The target is a DNA-binding NarL/FixJ family response regulator from Nonomuraea, possibly just one of its domains.

Target sequence: MTAIRVLIADDQADVRGAIMMILNGTDDIEVVGEAGDGEQAVTMARELRPDVVLMDVRMPRLDGVSAAGRLTGVCAVLILTTFATDEDASRARRAGVAGFLLKDTEATALVEAVRAAARGSG

Starting nanobody binder, numbered sequentially along the chain: QVQLVESGGGLVQPGGSLRLSCVASGFTFSTSQFNWFRQAPGKEREFVAGVDLETGLIYYADSVKGRFTVSRDDAKNTVYLQMNSLKPEDTGVYYCKRVDRYTYRSLWGQGTQVTVSS

Co-folded model of the target and the binder:
């Protein structure tokens, strides 16, 4: 069985570590990289070809929704953010992301969203 | 060389206790995230408890919270799972999994059997 490969993009290292811990509590999801800004997220996603990118909206150099737009056809993108406005959600929908979640989403819901996004990226 | 070895399983009566050990070798201990899983016959493997050795954060599945405790001994490169108030539902093969926080390299142990029966 091939694990779902995930790239985590968030500018806060402690947030990335917490997300990684949640995902590593599964037997079918593997974190393959981390990015600290949107430009790095795009570069790494193209190189690593993950199944899913978990993408924060508010990042330096390139925001997560703009980064998601650059990854159309490369991998599924799930937006995962602390705070979201209706405009953030609308921008994400127009960028074609696989989903939009708040960071206070329960761990099981996050894991299921990653699984769902990976199935849709095939 | 690079290994995770679980031990400490066995047969115990309901209400009893066991301590499982996961001994790590061949990789950096302090940057590891460790997770315990269990698998009963005919069921999917499920998360039990985990620890991020760098931050010290510990997580438990709801079904074991208050009964199981994760601890560590850095000098011995070992993570423990103390299992108290054991129930027949805790029966299964217990696995230790390690992922390095920075290299993302992962490894599973071979498992240790825990059987809780009256």
């Amino acid at each position: 069985m091939t694990a779902i490969r995930v790239l985590i993009a968030d500018d806060q290292a402690d947030v990335r570590g917490a997300i990684m811990m949640i995902l590593n509590g599964t037997d079918d999801i593997e974190v393959v990289g981390e990015a600290g800004d949107g430009e790095q997220a795009v570069t790494m996603a193209r190189e690593l070809r993950p199944d899913v990118v978990l993408m924060d909206v508010r990042m330096p150099r390139l925001d997560g929704v703009s980064a998601a737009g650059r990854l159309t056809g490369v991998c599924a993108v799930l937006i995962l953010t602390t705070f979201a406005t209706d405009e953030d959600a609308s921008r994400a929908r127009r960028a074609g992301v696989a989903g939009f979640l708040l960071k206070d989403t329960e761990a099981t819901a996050l894991v299921e969203a990653v699984r769902a996004a990976a199935r849709g990226s095939g | 060389q690079v290994q995770l070895v679980e031990s400490g399983g066995g047969l115990v009566q309901p209400g009893g206790s066991l301590r499982l050990s996961c001994v790590a070798s061949g990789f950096t201990f302090s940057t590891s995230q460790f997770n315990w899983f269990r698998q009963a016959p005919g069921k999917e493997r499920e998360f039990v408890a985990g620890v991020d050795l760098e931050t010290g954060l510990i997580y438990y599945a709801d079904s074991v919270k208050g009964r199981f405790t994760v601890s560590r001994d850095d000098a011995k490169n070992t993570v423990y799972l103390q299992m108290n108030s054991l129930k027949p539902e805790d029966t299964g093969v217990y696995y230790c999994k390690r992922v390095d926080r920075y290299t993302y390299r992962s490894l599973w142990g071979q498992g240790t059997q825990v059987t809780v029966s009256s």

Nothing here is measured in a lab: all structures and outcomes are computed predictions.

## Candidate 1: Phe34Pro

The starting design is the first parent sequence, and its CDR1 residue Phe34 only grazes target Met21. Next to the parent, the Phe34Pro variant is predicted to bind far worse. No reliable pose emerges. Proline removes both an aromatic ring and a backbone hydrogen-bond donor, which probably disturbs the nanobody's own fold.

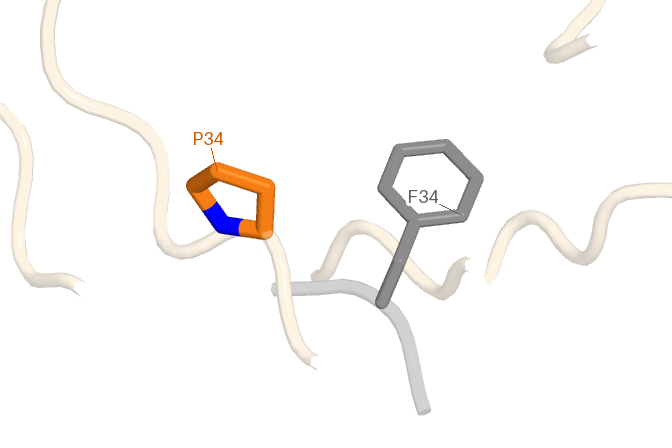
Phe34Pro has no target residue close enough to draw; close-ups show old side chains in gray, new ones in orange and target residues in blue. Only one of the repeated predictions is pictured each time, with dashes for its possible hydrogen bonds; a bond that most other predictions lack is treated as absent in the text.

## Candidate 2: Gln33Ile, Asp52Leu, Tyr104Gln

In CDR1, Gln33 packs against target Met20 and Met21 and hydrogen-bonds to Asn24 and the Gly17 and Met21 backbones. Asp52 in CDR2 skims target Gly17 and Met21. Tyr104 in CDR3 covers target Met20 and Val31 through Glu34, hydrogen-bonding to Glu34.

Predicted affinity after these swaps stands below the parent's. Ile33 keeps the packing but cannot form side-chain hydrogen bonds, Leu52 adds nothing, and Gln104 only brushes target Met20 and Val31. The losses at either 33 or 104 could be responsible.

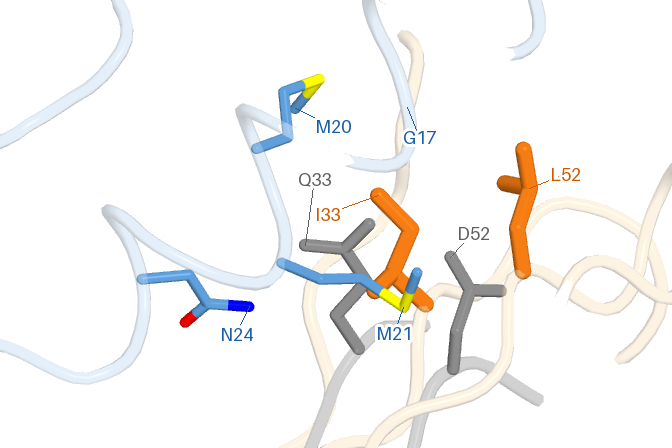
Gln33Ile and Asp52Leu with target Gly17, Met20, Met21 and Asn24.

## Candidate 3: Phe34Tyr

This swap adds a hydroxyl to Phe34, a marginal neighbor of target Met21. Placed in the parent, it shifts predicted binding unfavorably. Tyr34 makes no lasting target contact, and two hydrogen bonds disappear: binder Gln33 to target Asn24, and binder Lys97 to the target Thr26 backbone. As with proline, the effect looks indirect, suggesting that Phe34 supports the binding residues.

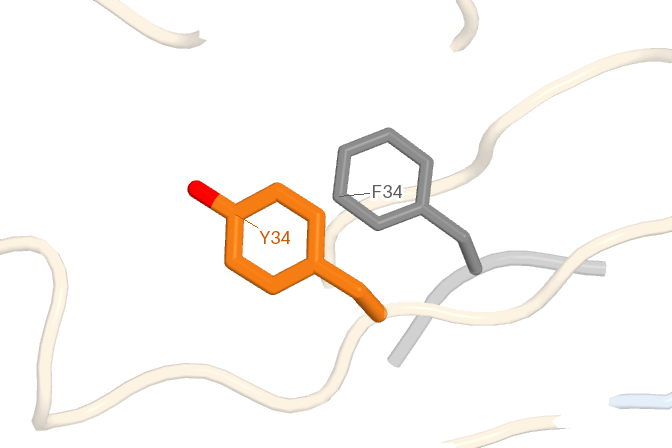
Close-up of Phe34Tyr, with no target residue near enough to show.

## Candidate 4: Val99Ile

Val99 in CDR3 rests against Met20 and Asn24 on a target helix. The prediction flags Val99Ile as an affinity loss. Ile99 touches the same pair and binder Tyr59 reaches target Ile22, but the same two hydrogen bonds are lost as with Phe34Tyr. The extra carbon may nudge the surfaces out of alignment.

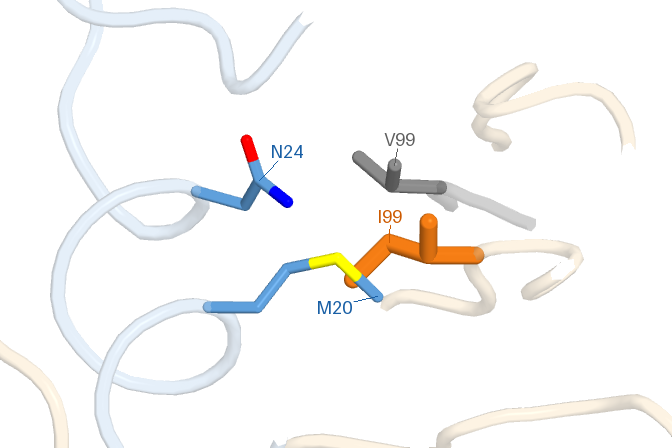
Val99Ile beside target Met20 and Asn24.

## Candidate 5: Val99Met

A longer, more flexible side chain now replaces Val99 against target Met20 and Asn24. Val99Met is expected to weaken the complex. Met99 keeps both contacts and binder Arg45 gains a salt bridge to target Asp27, yet those two hydrogen bonds vanish again, along with binder Phe47's packing on target Gly25. Both larger residues fare worse, so space is probably tight.

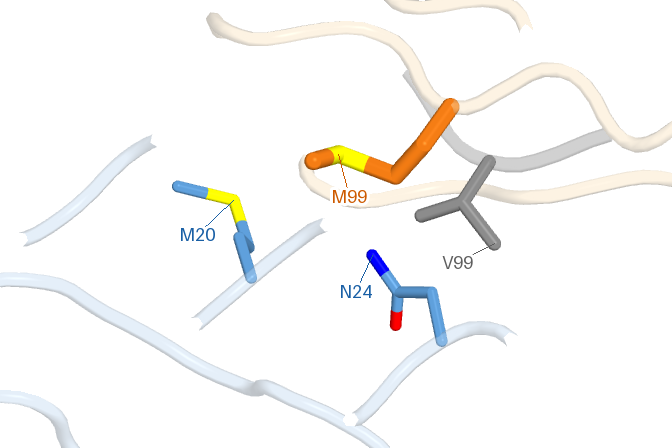
Val99Met with target Met20 and Asn24.

## Candidate 6: Gly50Ala, Asp52Glu, Ile58Thr

All three positions lie in CDR2. Gly50 and Asp52 lightly touch target Met21, Asp52 also grazes Gly17, and Ile58 has no consistent contact. Next to the parent, this variant is predicted to bind better, and it becomes the new parent sequence.

Glu52 now packs against target Met21, while Ala50 and Thr58 only brush it. Binder Gln33 trades its target Gly17 bond and Met20 contact for packing on Asn24. Glutamate's extra methylene plausibly helps cover the methionine, though no swap can be credited alone.

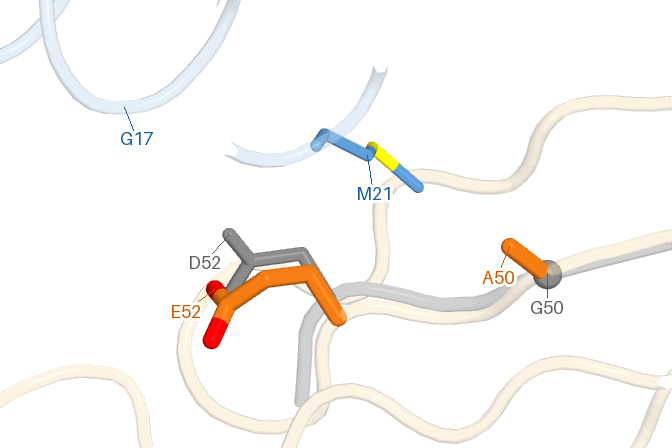
Asp52Glu and Gly50Ala near target Gly17 and Met21.

## Candidate 7: Ala50Trp, Thr58Ala, Arg101Gln

Ala50 and Thr58 sit at the fringe of target Met21, while Arg101 in CDR3 packs against target Met20 and forms a salt bridge with Glu34. Predicted affinity after these swaps falls far below the parent's. The complex has no dependable pose. Tryptophan may crowd the interface and glutamine cannot form the salt bridge, but their effects cannot be separated.

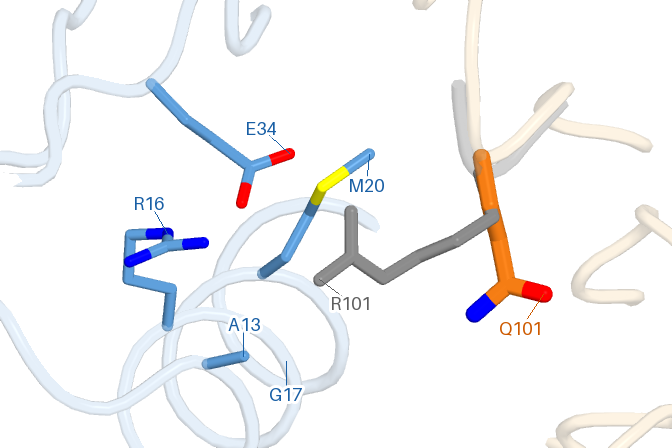
Arg101Gln, laid onto the earlier design's pose, with target Ala13, Arg16, Gly17, Met20 and Glu34.

## Candidate 8: Gln33Thr

Gln33 currently packs against target Met21 and Asn24, hydrogen-bonding to the former's backbone and to the latter. Placed in the parent, Gln33Thr shifts predicted binding sharply downward. No convincing pose remains. Threonine is also polar, but probably too short to reach these partners.

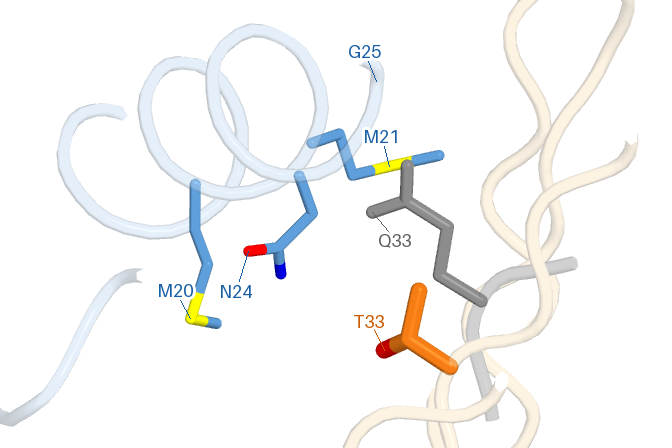
Gln33Thr with target Met20, Met21, Asn24 and Gly25.

## Candidate 9: Val51Leu, Tyr59Leu, Tyr104Thr

In CDR2, Val51 and Tyr59 graze target Met21, and Tyr59 also brushes Ala107. Tyr104 lies across target Met20 and Val31 through Glu34. The prediction flags this trio as a large affinity loss. The binder cannot be placed with confidence. Losing Tyr104's broad ring and its hydrogen bond to target Glu34 is a plausible cause, though the other swaps may contribute.

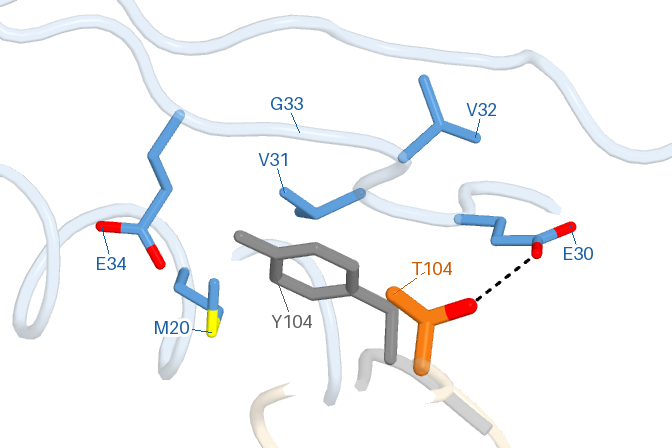
Tyr104Thr with target Met20 and Glu30 through Glu34.

## Candidate 10: Asn35His

Asn35 in CDR1 makes only glancing contact with target Asn24 and Gly25. Asn35His is expected to strengthen the complex, and it is carried forward.

His35 packs against target Met21, Asn24 and Gly25 and hydrogen-bonds to the Met21 and Gly25 backbones. Binder Gln33 shifts back toward target Gly17 and Met20, and binder Leu57 meets target Ala18. Backbone groups are often accessible at the end of a helix, and histidine's ring likely suits this one by both filling space and offering polar nitrogens.

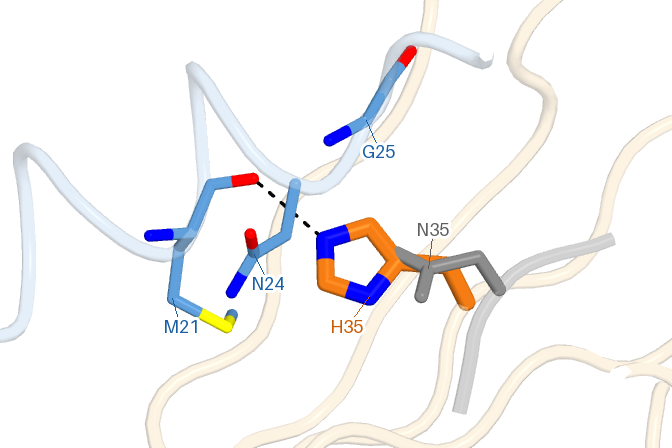
Asn35His against target Met21, Asn24 and Gly25.

## Candidate 11: Arg101Leu

Arg101 pairs with target Glu34, hydrogen-bonds to the Ala13 backbone and packs against Met20, while lying near the like-charged Arg16. Next to the parent, the Arg101Leu variant is predicted to bind worse. Leu101 retains only the Met20 contact, and binder Gln33 and Glu52 each lose an interaction. Arginine's polar bonds apparently outweigh any repulsion from target Arg16.

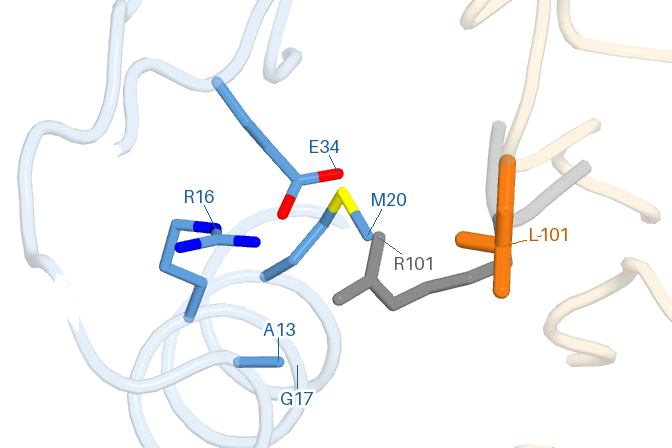
Arg101Leu with target Ala13, Arg16, Gly17, Met20 and Glu34.

## Candidate 12: Gln33Thr

With His35 present, Gln33 hydrogen-bonds to target Asn24 and the Gly17 backbone and packs against Met20 and Met21. Predicted affinity after Gln33Thr stands far below the parent's. Thr33 merely grazes target Met21, binder His35 and Glu52 lose their packing there, and binder Arg101 loses its bond to target Ala13. Glutamine seems to steady its neighbors too.

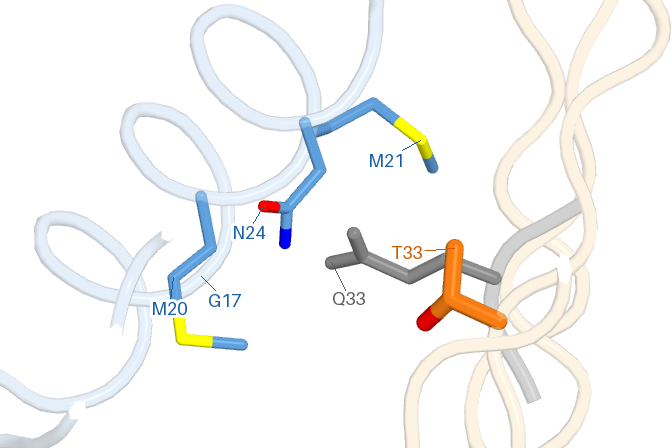
Gln33Thr near target Gly17, Met20, Met21 and Asn24.

## Candidate 13: Ala50Ser, Val51Ile, Tyr104Asn

Ala50 now packs against target Met21, Val51 skims it, and Tyr104 still spans target Met20 and Val31 through Glu34. Placed in the parent, these swaps shift predicted binding strongly for the worse. No trustworthy pose results. Asparagine probably cannot cover tyrosine's patch, and serine may suit a methionine neighbor less well, but neither is tested alone.

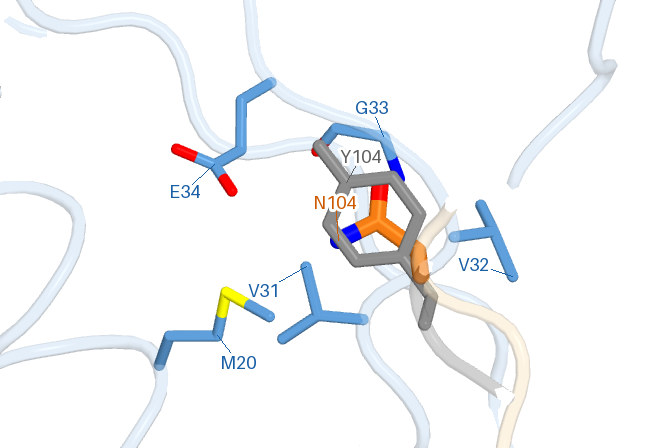
Tyr104Asn with target Met20 and Val31 through Glu34.

## Candidate 14: Tyr59Phe, Asp100Ile, Arg101Tyr

Tyr59 rests on target Met21 and Ile22, Asp100 in CDR3 brushes target Met20, and Arg101 bonds to target Ala13 and Glu34. The prediction flags a large affinity loss. With no reliable pose, the cause is uncertain, although removing Arg101's charge fits the decline seen with leucine.

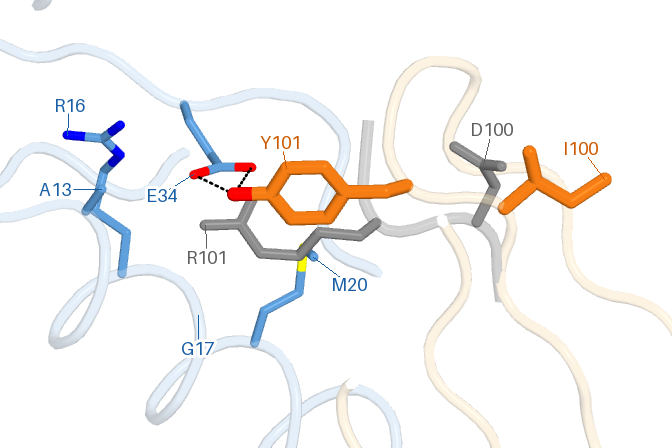
Arg101Tyr and Asp100Ile with target Ala13, Arg16, Gly17, Met20 and Glu34.

## Candidate 15: Ser106Arg

Ser106 in CDR3 has no persistent contact with the target. Ser106Arg is expected to strengthen the complex, and it joins the parent sequence. Arg106 packs against target Glu30, forms a salt bridge with it and hydrogen-bonds to the Val31 backbone. Its length and positive charge likely let it reach an acidic stretch of strand that serine cannot, without costing other contacts.

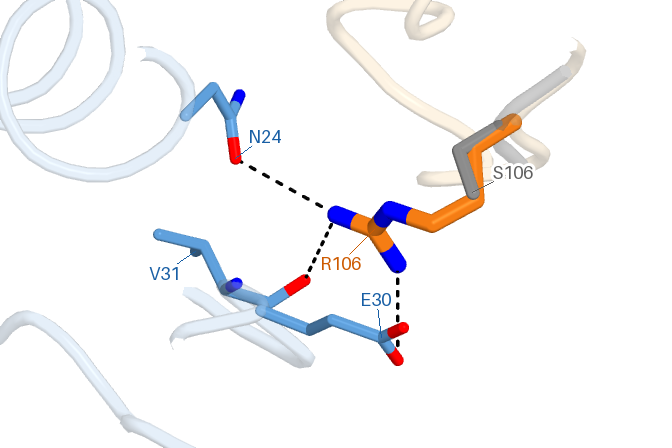
Ser106Arg with target Asn24, Glu30 and Val31.

## Candidate 16: Gln33Thr

In the parent carrying Arg106, Gln33 still contacts target Gly17, Met20, Met21 and Asn24. Next to this parent, the Gln33Thr variant is predicted to bind worse. Thr33 again only brushes target Met21, and binder Ala50, Glu52 and Val99 each lose packing. The drop is milder than before, perhaps because Arg106 provides another anchor.

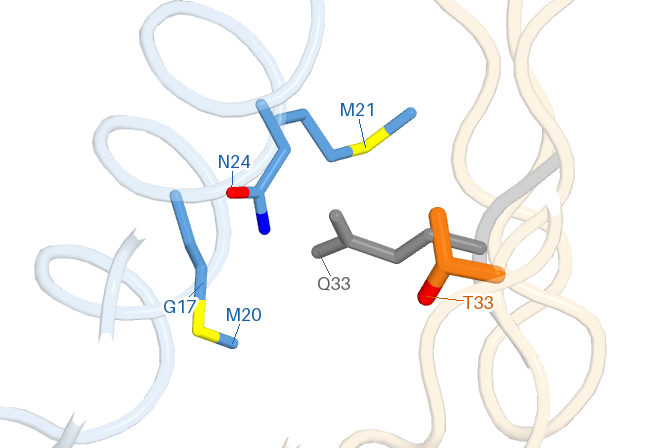
Gln33Thr beside target Gly17, Met20, Met21 and Asn24.

## Candidate 17: Thr58Gln

Thr58 in CDR2 makes only faint contact with target Met21. Predicted affinity after Thr58Gln stands about level with the parent's, so Thr58 stays. Gln58 has no steady target partner, suggesting that this side chain contributes little to the interface.

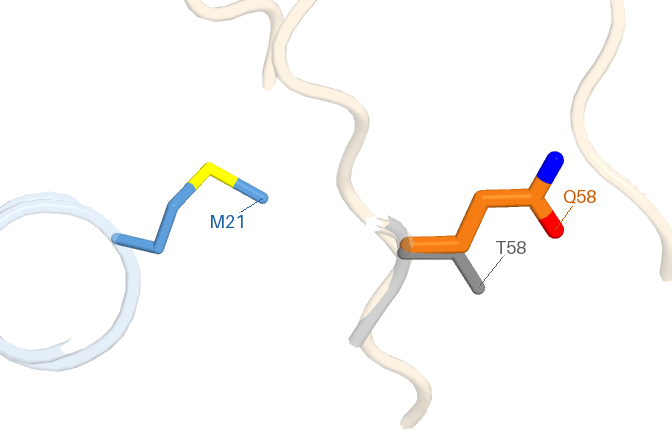
Thr58Gln with target Met21.

## Candidate 18: Gln33Phe, His35Ile, Arg101Asn

Binder Gln33, His35 and Arg101 all hydrogen-bond to the target helix running through Ala13 to Gly25, and Arg101 also pairs with target Glu34. Placed in the parent, these swaps push predicted binding far down. No credible pose is found. Phenylalanine and isoleucine lack polar side chains and asparagine is short and neutral, so several anchors probably go at once.

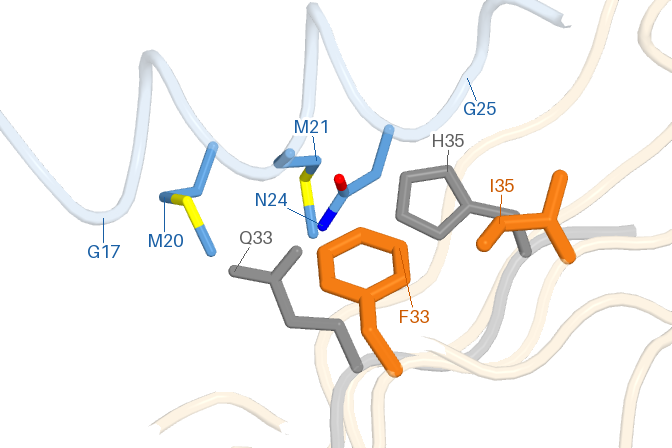
Gln33Phe and His35Ile with target Gly17, Met20, Met21, Asn24 and Gly25.

## Candidate 19: Asp100Ser

Asp100 in CDR3 has no stable target contact in this parent. The prediction flags Asp100Ser as roughly neutral for affinity, and the parent is kept. Ser100 grazes target Met20 and binder Val99 gains packing there, while binder Gln33 loses its bond to target Asn24 and His35 its packing on target Gly25. These changes may cancel out.

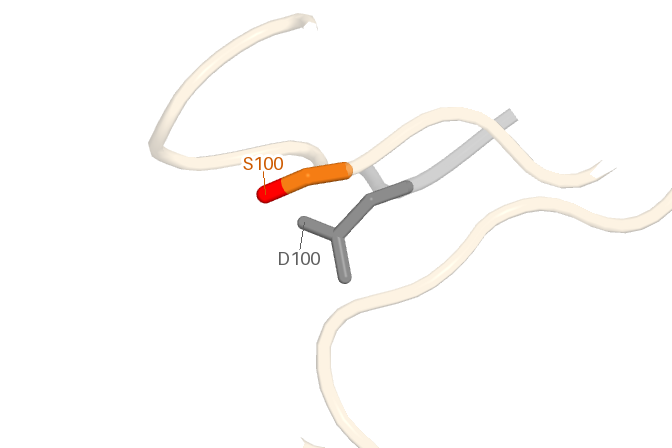
Close-up of Asp100Ser, with no target residue close enough to draw.

## The overall best design

Candidate 15 is the overall best, carrying Asn35His, Gly50Ala, Asp52Glu, Ile58Thr and Ser106Arg. It is predicted to bind far better than the starting design, with a confidently modelled interface.

Final sequence: QVQLVESGGGLVQPGGSLRLSCVASGFTFSTSQFHWFRQAPGKEREFVAAVELETGLTYYADSVKGRFTVSRDDAKNTVYLQMNSLKPEDTGVYYCKRVDRYTYRRLWGQGTQVTVSS

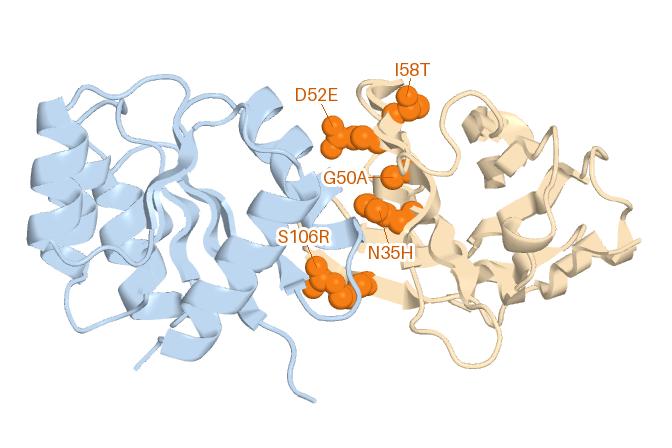
The final complex, with the target pale blue, the binder pale orange and side chains that differ from the start as orange spheres.

## What this target wants

The predictions favor a binder that covers target Met20 and Met21 while hydrogen-bonding to their helix. That calls for polar side chains with enough reach, namely Gln33 and His35, with compact Val99 alongside. Binder Ala50, Glu52, Leu57 and Tyr59 supply packing around target Met21.

The target's acidic residues favor long, positive partners: binder Arg101 for Glu34, Arg106 for Glu30 and framework Arg45 for Asp27. Binder Lys97, Phe37 and Phe47 hold the end of the target helix and the loop after it. Tyr104's broad ring appears suited to the neighboring strand, though it is only ever replaced alongside other swaps.

The predictions argue against shortening Gln33, enlarging Val99, removing Arg101's charge or disturbing Phe34. Binder positions 58 and 100 look more forgiving, each tolerating a different polar residue.